# Designing a minibinder for a bacterial MOSC domain-containing protein

The site on this bacterial MOSC domain-containing protein mixes arginines with hydrophobic side chains and stretches of loop backbone. A binder has to cover the nonpolar surface while compensating the charged and polar groups from which it displaces water. All structures and binding effects here are computed, not measured.

Target sequence: MYVRELWRYPVKSLRGERLESAALAEEGVPGDRVVHVRQNDRVATARTRHRLLGLDGTTGPDGGVLVNGFPWDDPRAAELIRQAAGPGAEPAWYTGPERFDVLPLLVATDGAIDAFGHDGRRLRPNIVVGGVRGLAERDWPGKVLRIGEALIGVRTLRARCIVTTIDPDDGSQNLDVLRRIHREFDTGLALNCWVAHPGTIRPGDPVELLDPSELDHPLPEPRPGGWIVGAPYLVP

Starting sequence of the 71-residue minibinder: MKKALKDMNLNELLIEFDYVIVLNYDDDGKLVDPQALRDFFSELTPEQAKAVIEDAEGYASMAEQIKKALA

Backbone model:
Amino acid sequence: MYVRELWRYPVKSLRGERLESAALAEEGVPGDRVVHVRQNDRVATARTRHRLLGLDGTTGPDGGVLVNGFPWDDPRAAELIRQAAGPGAEPAWYTGPERFDVLPLLVATDGAIDAFGHDGRRLRPNIVVGGVRGLAERDWPGKVLRIGEALIGVRTLRARCIVTTIDPDDGSQNLDVLRRIHREFDTGLALNCWVAHPGTIRPGDPVELLDPSELDHPLPEPRPGGWIVGAPYLVP
Amino acid sequence: MKKALKDMNLNELLIEFDYVIVLNYDDDGKLVDPQALRDFFSELTPEQAKAVIEDAEGYASMAEQIKKALA
């Protein structure tokens, strides 16, 4: 098994960028989801603002976040976001763990993407592991991935949402994509993961699947993402 | 075992709602089982119900169908 693809999504709900390397840290891929869209004191996402997926989130040479090539806090970026998400929508900076829906990393495998039968970009993974036979990833919860010095804890299969129904190129919606995930994958596809030990990874690097008992030390527990139920839809 | 809807965080709850939608709407986006929506909402706290309805307003036609089914 090997690292096939690396991805970062600097702006939550926008398209991401393919990486030639990732310096994995506690926050996952540095610069991942550090900008989000606010609207009426809430996080607005592609779940309801599907046109956000038509904008490109990238990282400039200086590490700054760009929206279609404009700095994220530039009036032109704000205009693009307002056009995609509607009145009152604006970009905001936030680096706390709450910015992730579950955990800092999403890991997919080539075998599961092939079984899925749609574009793997619909899954929005940070890491795609290649050389995986069929649905072998479904046995990985509770295991560890070792990639050089990096250790990645595998928590659970990721419950998929309606964002998977949006075509990554033309923005068209196909509800059958999510119906298939429900029927054929028991709602779960790809893996919620965290960085248990930092390290720089690159496409082509070997990936080893380990049992936690093979490690000299217990893995640190991840800080969960997500928003508090019963509170307003707030970003701290 | 399935976690009770009232005990779910907003992310988990909205994923459950996504499956209520895709299982009870036809390929033309028409709600074919309004009772499935009423059953889902009957399990929510008032705060959860408000949050789901507000999320659904991003789907202009879907919010109207939900409001009609709950009326």
């Amino acid at each position: 098994m090997y690292v096939r693809e690396l991805w970062r999504y600097p702006v939550k709900s926008l398209r991401g960028e393919r990486l030639e390397s990732a310096a994995l840290a506690e926050e996952g891929v540095p610069g991942d989801r550090v900008v989000h869209v606010r609207q009426n004191d809430r996080v607005a996402t592609a779940r309801t603002r599907h046109r956000l997926l038509g904008l490109d989130g990238t990282t400039g040479p200086d590490g700054g976040v760009l929206v279609n090539g404009f700095p994220w806090d530039d009036p032109r970026a704000a205009e693009l976001i307002r056009q995609a998400a509607g009145p009152g929508a604006e970009p905001a900076w936030y680096t706390g763990p709450e910015r992730f829906d579950v955990l800092p990393l999403l890991v997919a495998t080539d075998g599961a993407i092939d079984a899925f039968g749609h574009d793997g970009r619909r899954l929005r993974p940070n890491i795609v592991v290649g050389g995986v036979r069929g649905l072998a990833e479904r046995d990985w919860p509770g295991k560890v991935l070792r990639i050089g010095e990096a250790l990645i804890g595998v928590r659970t299969l990721r419950a998929r949402c309606i964002v998977t129904t949006i075509d990554p190129d033309d923005g068209s919606q196909n509800l059958d994509v999510l119906r298939r995930i429900h029927r054929e994958f028991d709602t779960g596809l790809a893996l919620n993961c965290w960085v248990a030990h930092p390290g720089t990874i690159r496409p082509g690097d070997p990936v080893e699947l380990l049992d936690p008992s093979e490690l000299d030390h217990p893995l640190p527990e991840p800080r969960p993402g997500g928003w508090i139920v019963g509170a307003p839809y707030l970003v701290p | 075992m399935k976690k009770a809807l009232k005990d779910m965080n907003l992310n988990e709850l909205l994923i459950e709602f996504d499956y209520v939608i895709v299982l009870n709407y036809d390929d033309d986006g028409k709600l074919v089982d309004p009772q499935a929506l009423r059953d889902f909402f009957s399990e929510l706290t008032p705060e959860q119900a408000k949050a789901v309805i507000e999320d659904a307003e991003g789907y202009a036609s879907m919010a109207e169908q939900i409001k009609k089914a709950l009326a």

In the starting model, the binder's first helix runs past target Arg47, along the target loop containing Ala159 and Cys161, and onto the target helix bearing Leu178 and Arg179. Its third helix faces target Arg42 and Arg47. Each mutant is made from, and compared with, the best design so far, called the parent sequence.

Mutant 1. Gly58Ser adds a small side chain in the binder's third helix, where glycine only grazes target Thr48 and Arg49. The mutant ranks about level with the parent sequence and is not kept. Serine makes the same glancing contact, while binder Tyr59 loses its hydrogen bond to the backbone of target Arg47 at no evident net cost.

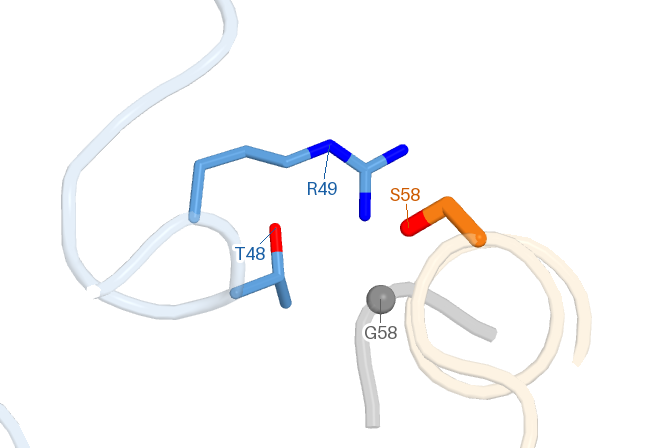
Gly58Ser beside target Thr48 and Arg49, with the old residue gray, the new one orange and target residues blue. Each close-up shows one of several predicted models, with close polar atoms joined by dashes; the discussion ignores those that don't recur across predictions.

Mutant 2. Asp18Leu and Val22Tyr change the first helix together. Binder Asp18 forms a salt bridge with target Arg47, lies against Cys161 and Ile162, and hydrogen-bonds to the Ile162 backbone. Binder Val22 nestles among target Leu175, Leu178 and Arg179, its backbone bonding to that arginine. By the model, this mutant is far less likely to bind, and it is discarded. It cannot be placed reliably on the target. Lost polar contacts or crowding by tyrosine could each be responsible.

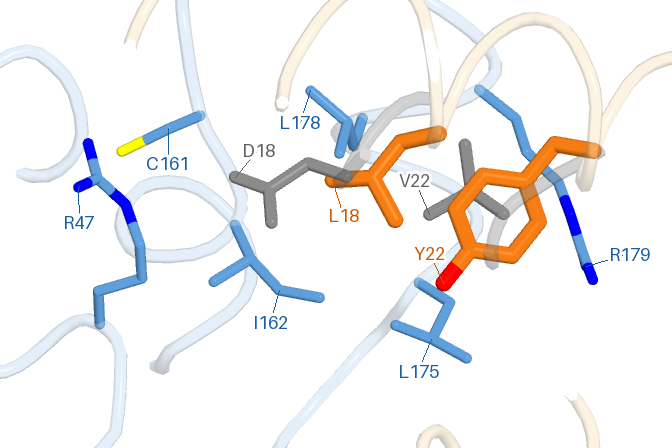
Asp18Leu and Val22Tyr with target Arg47, Cys161, Ile162, Leu175, Leu178 and Arg179.

Mutant 3. Glu54Asp shortens a third-helix acid that pairs with target Arg42. The ranking hardly moves, so glutamate stays. Aspartate keeps the salt bridge and rests against the arginine, while binder Lys50 comes close to that same positive charge. Either length of acid appears to serve.

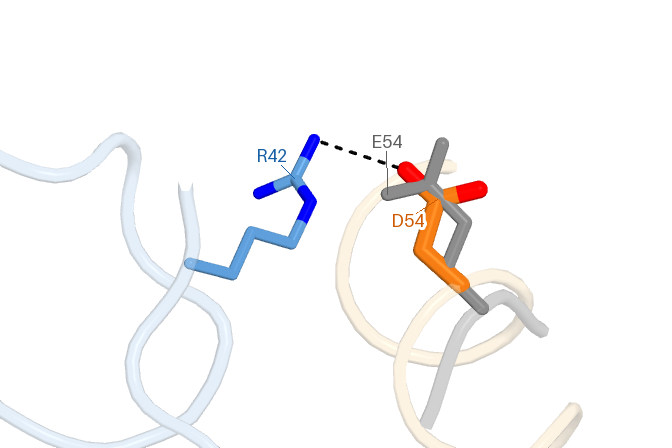
Glu54Asp next to target Arg42.

Mutant 4. Leu14Glu puts an acid in the first helix, where leucine leans on target Arg47 and hydrogen-bonds to it through the binder backbone. The mutation is computed to be roughly neutral and is left behind. Glutamate still lies along the arginine, but a salt bridge replaces the backbone bond, perhaps an even trade.

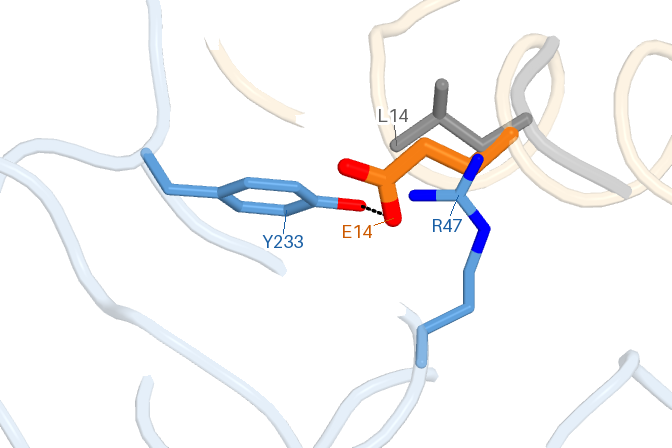
Leu14Glu with target Arg47 and Tyr233.

Mutant 5. Glu47His replaces a residue of the binder's third helix that has no persistent contact with the target. Predicted binding is essentially unchanged, and the parent sequence stands. Histidine finds no lasting partner either, which probably explains the indifference.

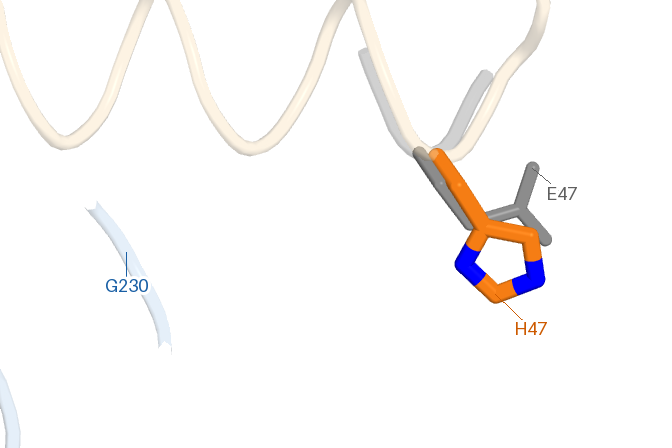
Binder mutation Glu47His, shown with target Gly230.

Mutant 6. Asn11Phe introduces a ring early in the first helix, where asparagine sits against target Asp101. This mutant ranks neither higher nor lower and is set aside. Phenylalanine reaches target Val102 as well as Asp101, but binder Ile15 loses touch with target Ala159, so the gain and loss may cancel.

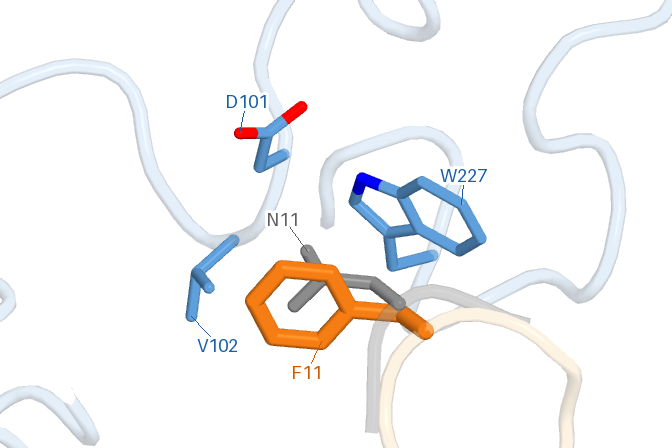
Asn11Phe with target Asp101, Val102 and Trp227.

Mutant 7. Leu10Ile and Asp27Asn come as a pair. Binder Leu10, in the first helix, brushes target Trp227 and Val229, and binder Asp27, in the following loop, forms a salt bridge with target Arg179. The pair leaves the ranking much as it was, and neither mutation is retained. Isoleucine skims target Ala231, asparagine hydrogen-bonds to target Asp176 and Arg179, and binder Tyr19 gains a bond to the backbone of target Thr187. These bonds may offset the lost charge pair.

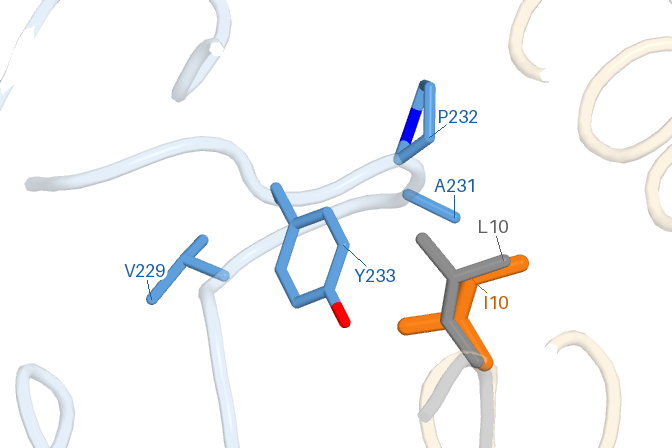
Leu10Ile with target Val229, Ala231, Pro232 and Tyr233.

Mutant 8. Tyr25Lys alters a binder loop residue whose backbone hydrogen-bonds to target Arg179. The model finds the mutant about as likely to bind as the parent sequence, which remains in place. Lysine preserves the bond, presumably because a main-chain contact depends little on the side chain.

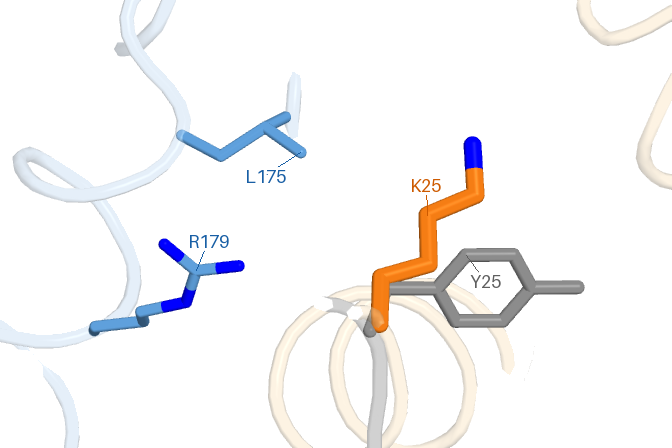
Tyr25Lys near target Leu175 and Arg179.

Mutant 9. Ala51Asp is combined with Tyr59Asn. Binder Ala51, in the third helix, has no stable target contact, whereas Tyr59, in the next loop, lies against target Thr48 and His50 and hydrogen-bonds to the Arg47 backbone. The mutant ranks higher and becomes the parent sequence. Asp51 bonds through its backbone to target Arg42, and Asn59 retains only the contact with target Thr48. An extra acid near an arginine plausibly helps, but neither mutation is tested alone, so the credit cannot be assigned.

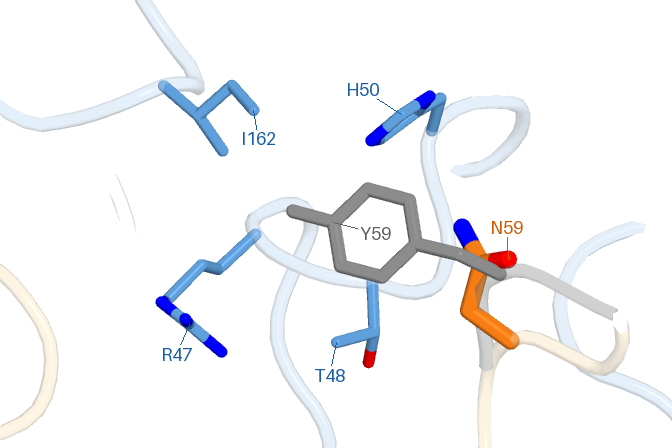
Tyr59Asn with target Arg47, Thr48, His50 and Ile162.

Mutant 10. Met62Leu changes a fourth-helix residue that only just reaches target Thr48. The mutation is computed to be favorable and is carried forward. Leucine has no sustained target contact of its own, but binder Ile21 now settles against target Ile162. The benefit may be indirect, through a small adjustment in how the binder's helices sit.

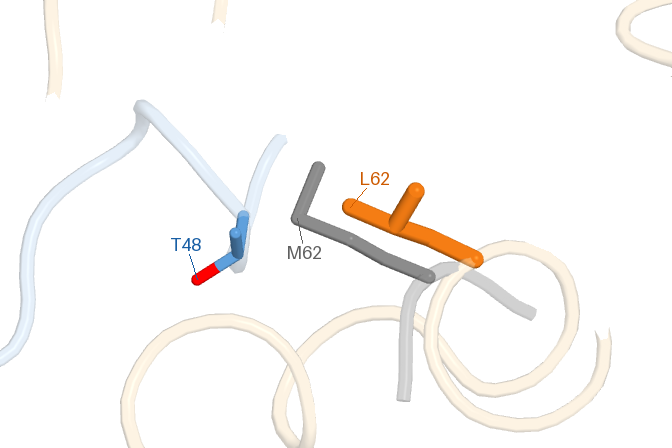
Met62Leu with target Thr48.

Mutant 11. Leu10Phe enlarges a first-helix residue that, in the current parent sequence, lightly touches target Gly230 and Ala231. No appreciable change in rank follows, and leucine is retained. The ring rests on target Pro232, a nonpolar contact that seems to add little.

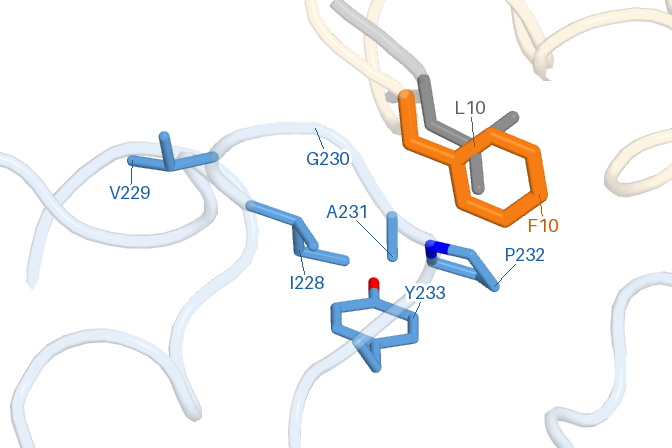
Leu10Phe alongside the target segment from Ile228 to Tyr233.

Mutant 12. Asp18Asn removes the charge from the binder residue that pairs with target Arg47 and contacts Cys161 and Ile162, while nearly preserving its shape. The mutant is expected to be a much weaker binder and is dropped. Asparagine keeps the packing and the hydrogen bond to the target Ile162 backbone, but the salt bridge disappears, as does the backbone bond from binder Leu14 to target Arg47. So conservative a substitution points to the negative charge as the important feature.

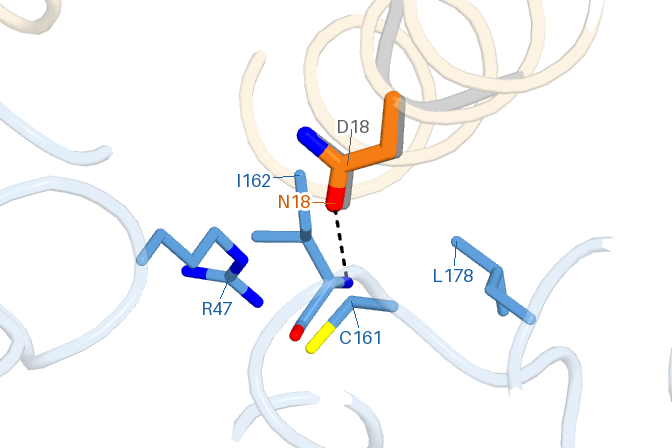
Asp18Asn with target Arg47, Cys161, Ile162 and Leu178.

Mutant 13. Asp55His replaces a third-helix acid that paired with target Arg47 at the start and now hydrogen-bonds through its backbone to target Thr48 and Arg49. It ranks lower, so aspartate stays. Histidine keeps those bonds and presses against target Arg47 and Thr48. That arginine gains a hydrogen bond from binder Asn11 but loses its contacts with binder Leu14 and its salt bridge with Asp18. The ring probably disturbs the way the first helix holds the arginine.

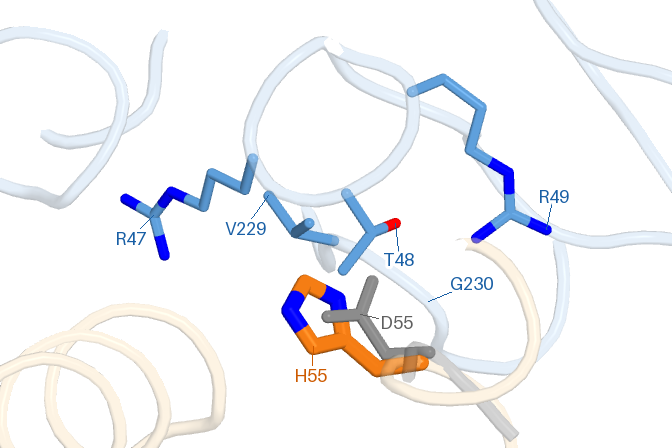
Asp55His with target Arg47, Thr48, Arg49, Val229 and Gly230.

Mutant 14. Ile15Asp places a carboxylate where the first helix makes a hydrophobic contact with target Ala159. The change is computed to be strongly unfavorable and is not adopted. Aspartate gives up that contact and forms a salt bridge with target Arg47. The likely explanation is that another acid, beside an arginine already paired with binder Asp18, cannot repay the lost packing and the cost of shedding water.

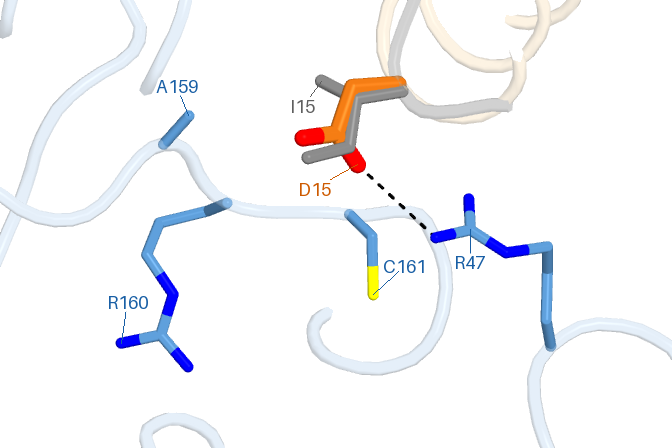
Ile15Asp with target Arg47, Ala159, Arg160 and Cys161.

Mutant 15. Leu14Met offers a more flexible hydrophobic side chain where binder leucine flanks target Arg47. The two versions rank about equally, and the parent sequence is unchanged. Methionine reproduces both the packing and the backbone hydrogen bond. Together with Leu14Glu, this suggests that several fairly long side chains can support the arginine.

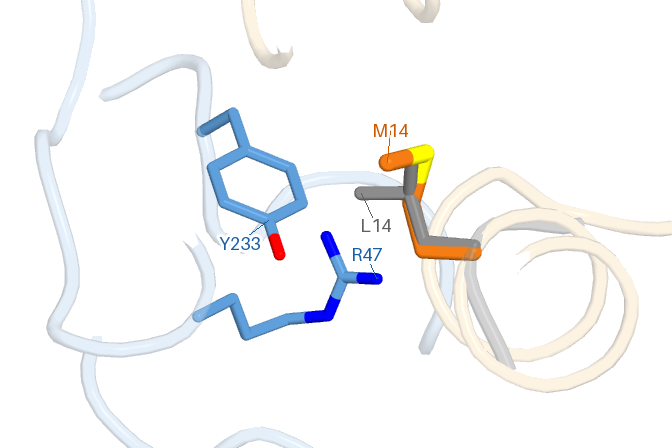
Leu14Met beside target Arg47 and Tyr233.

Mutant 16. Ile15Val and Asp18Ile act together, trimming the binder side chain that meets target Ala159 and replacing the acid that engages target Arg47, Cys161 and Ile162. This mutant ranks far worse and is abandoned. The model gives no dependable arrangement of the complex from which to read contacts. Loss of the acid would fit the other mutations of Asp18, although valine may also contribute.

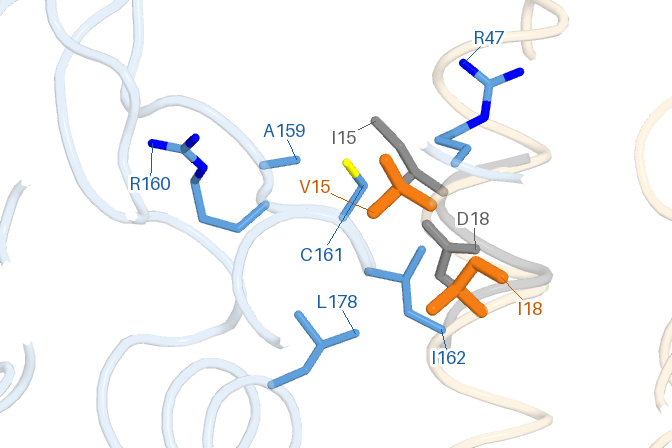
Ile15Val and Asp18Ile with target Arg47, Ala159 through Ile162, and Leu178.

Mutant 17. Leu10Arg brings a long, positively charged side chain to the spot where binder leucine grazes target Gly230 and Ala231. The result is more likely to bind, by the model, and takes over as the parent sequence. Arginine hydrogen-bonds to the backbone of target Val43 and lies along target Trp227 and Val229, while its main chain bonds to that of Trp227. Its combination of reach and a hydrogen-bonding tip, which leucine, isoleucine and phenylalanine lack, probably accounts for the gain.

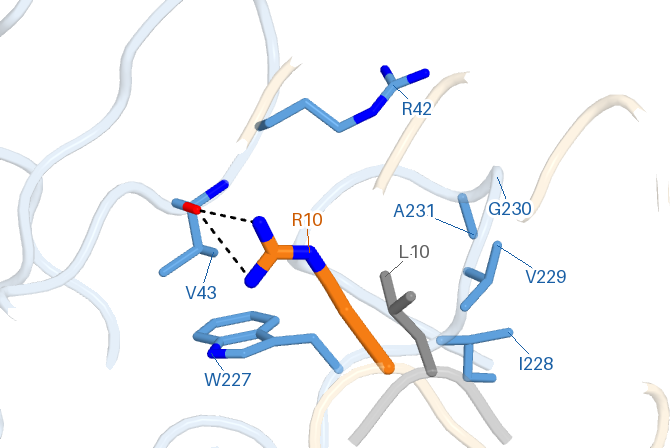
Leu10Arg with target Arg42, Val43 and the segment from Trp227 to Ala231.

Mutant 18. Arg10Phe is paired with Ala56Val. Binder Arg10 links target Val43 with Trp227 and Val229, while Ala56, in the third helix, has a marginal contact with target Thr48. The mutant is expected to be a weaker binder and is not kept. Phenylalanine trades the arginine's contacts for target Pro232, valine remains at the fringe of target Thr48, and binder Asn11 loses contact with target Asp101. Since phenylalanine earlier only matched leucine, losing arginine is the likeliest cause, though Ala56Val is never tested separately.

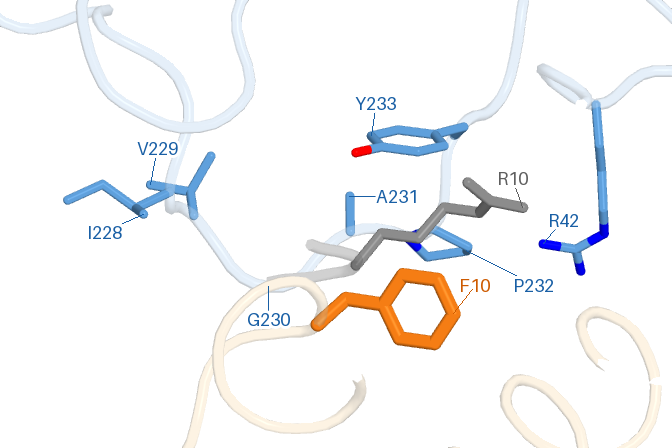
Arg10Phe with target Arg42 and the segment from Ile228 to Tyr233.

The best design overall is mutant 17, which carries Leu10Arg, Ala51Asp, Tyr59Asn and Met62Leu. It ranks far better than the starting design, and its interface is predicted with confidence.

Final sequence: MKKALKDMNRNELLIEFDYVIVLNYDDDGKLVDPQALRDFFSELTPEQAKDVIEDAEGNASLAEQIKKALA

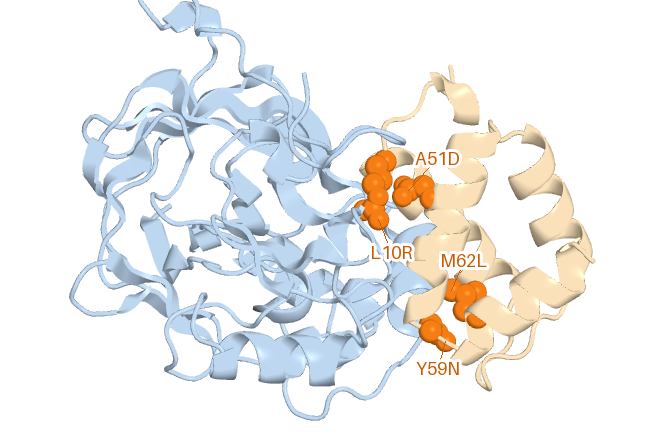
The final complex, with the target pale blue, the binder pale orange and the side chains that differ from the start as orange spheres.

The predictions favor an interface carried by the binder's first helix and organized around target Arg47. The clearest preference is for aspartate at binder position 18, where it pairs with that arginine and bonds to the backbone of target Ile162. Every mutant lacking it ranks far lower, even with asparagine in its place. Binder position 15 is best left hydrophobic, with isoleucine against target Ala159 and Cys161, whereas position 14 accepts leucine, methionine or glutamate. At binder position 10 the model prefers arginine, so a positive side chain can suit this arginine-rich site when it finds backbone partners.

Farther along, binder Tyr19, Ile21, Val22 and Leu23 cover the patch formed by target Ile162, Leu175, Leu178 and His182, although their individual contributions are not isolated. The binder's third helix supplies acids in the final model, with Asp51 and Glu54 pairing with target Arg42 and Asp55 with target Arg47. Binder Asp51 and Asn59 are favored as a combination, and Leu62 is favored without a lasting contact of its own.

The changes to avoid, according to the predictions, are removing the charge at binder position 18, putting an acid at position 15, and crowding target Arg47 with histidine at binder position 55. Phenylalanine at binder position 10 or 11 brings no computed gain. The model favors acids placed where they meet the target's arginines without sacrificing hydrophobic packing, supported by hydrogen bonds to the target's backbone.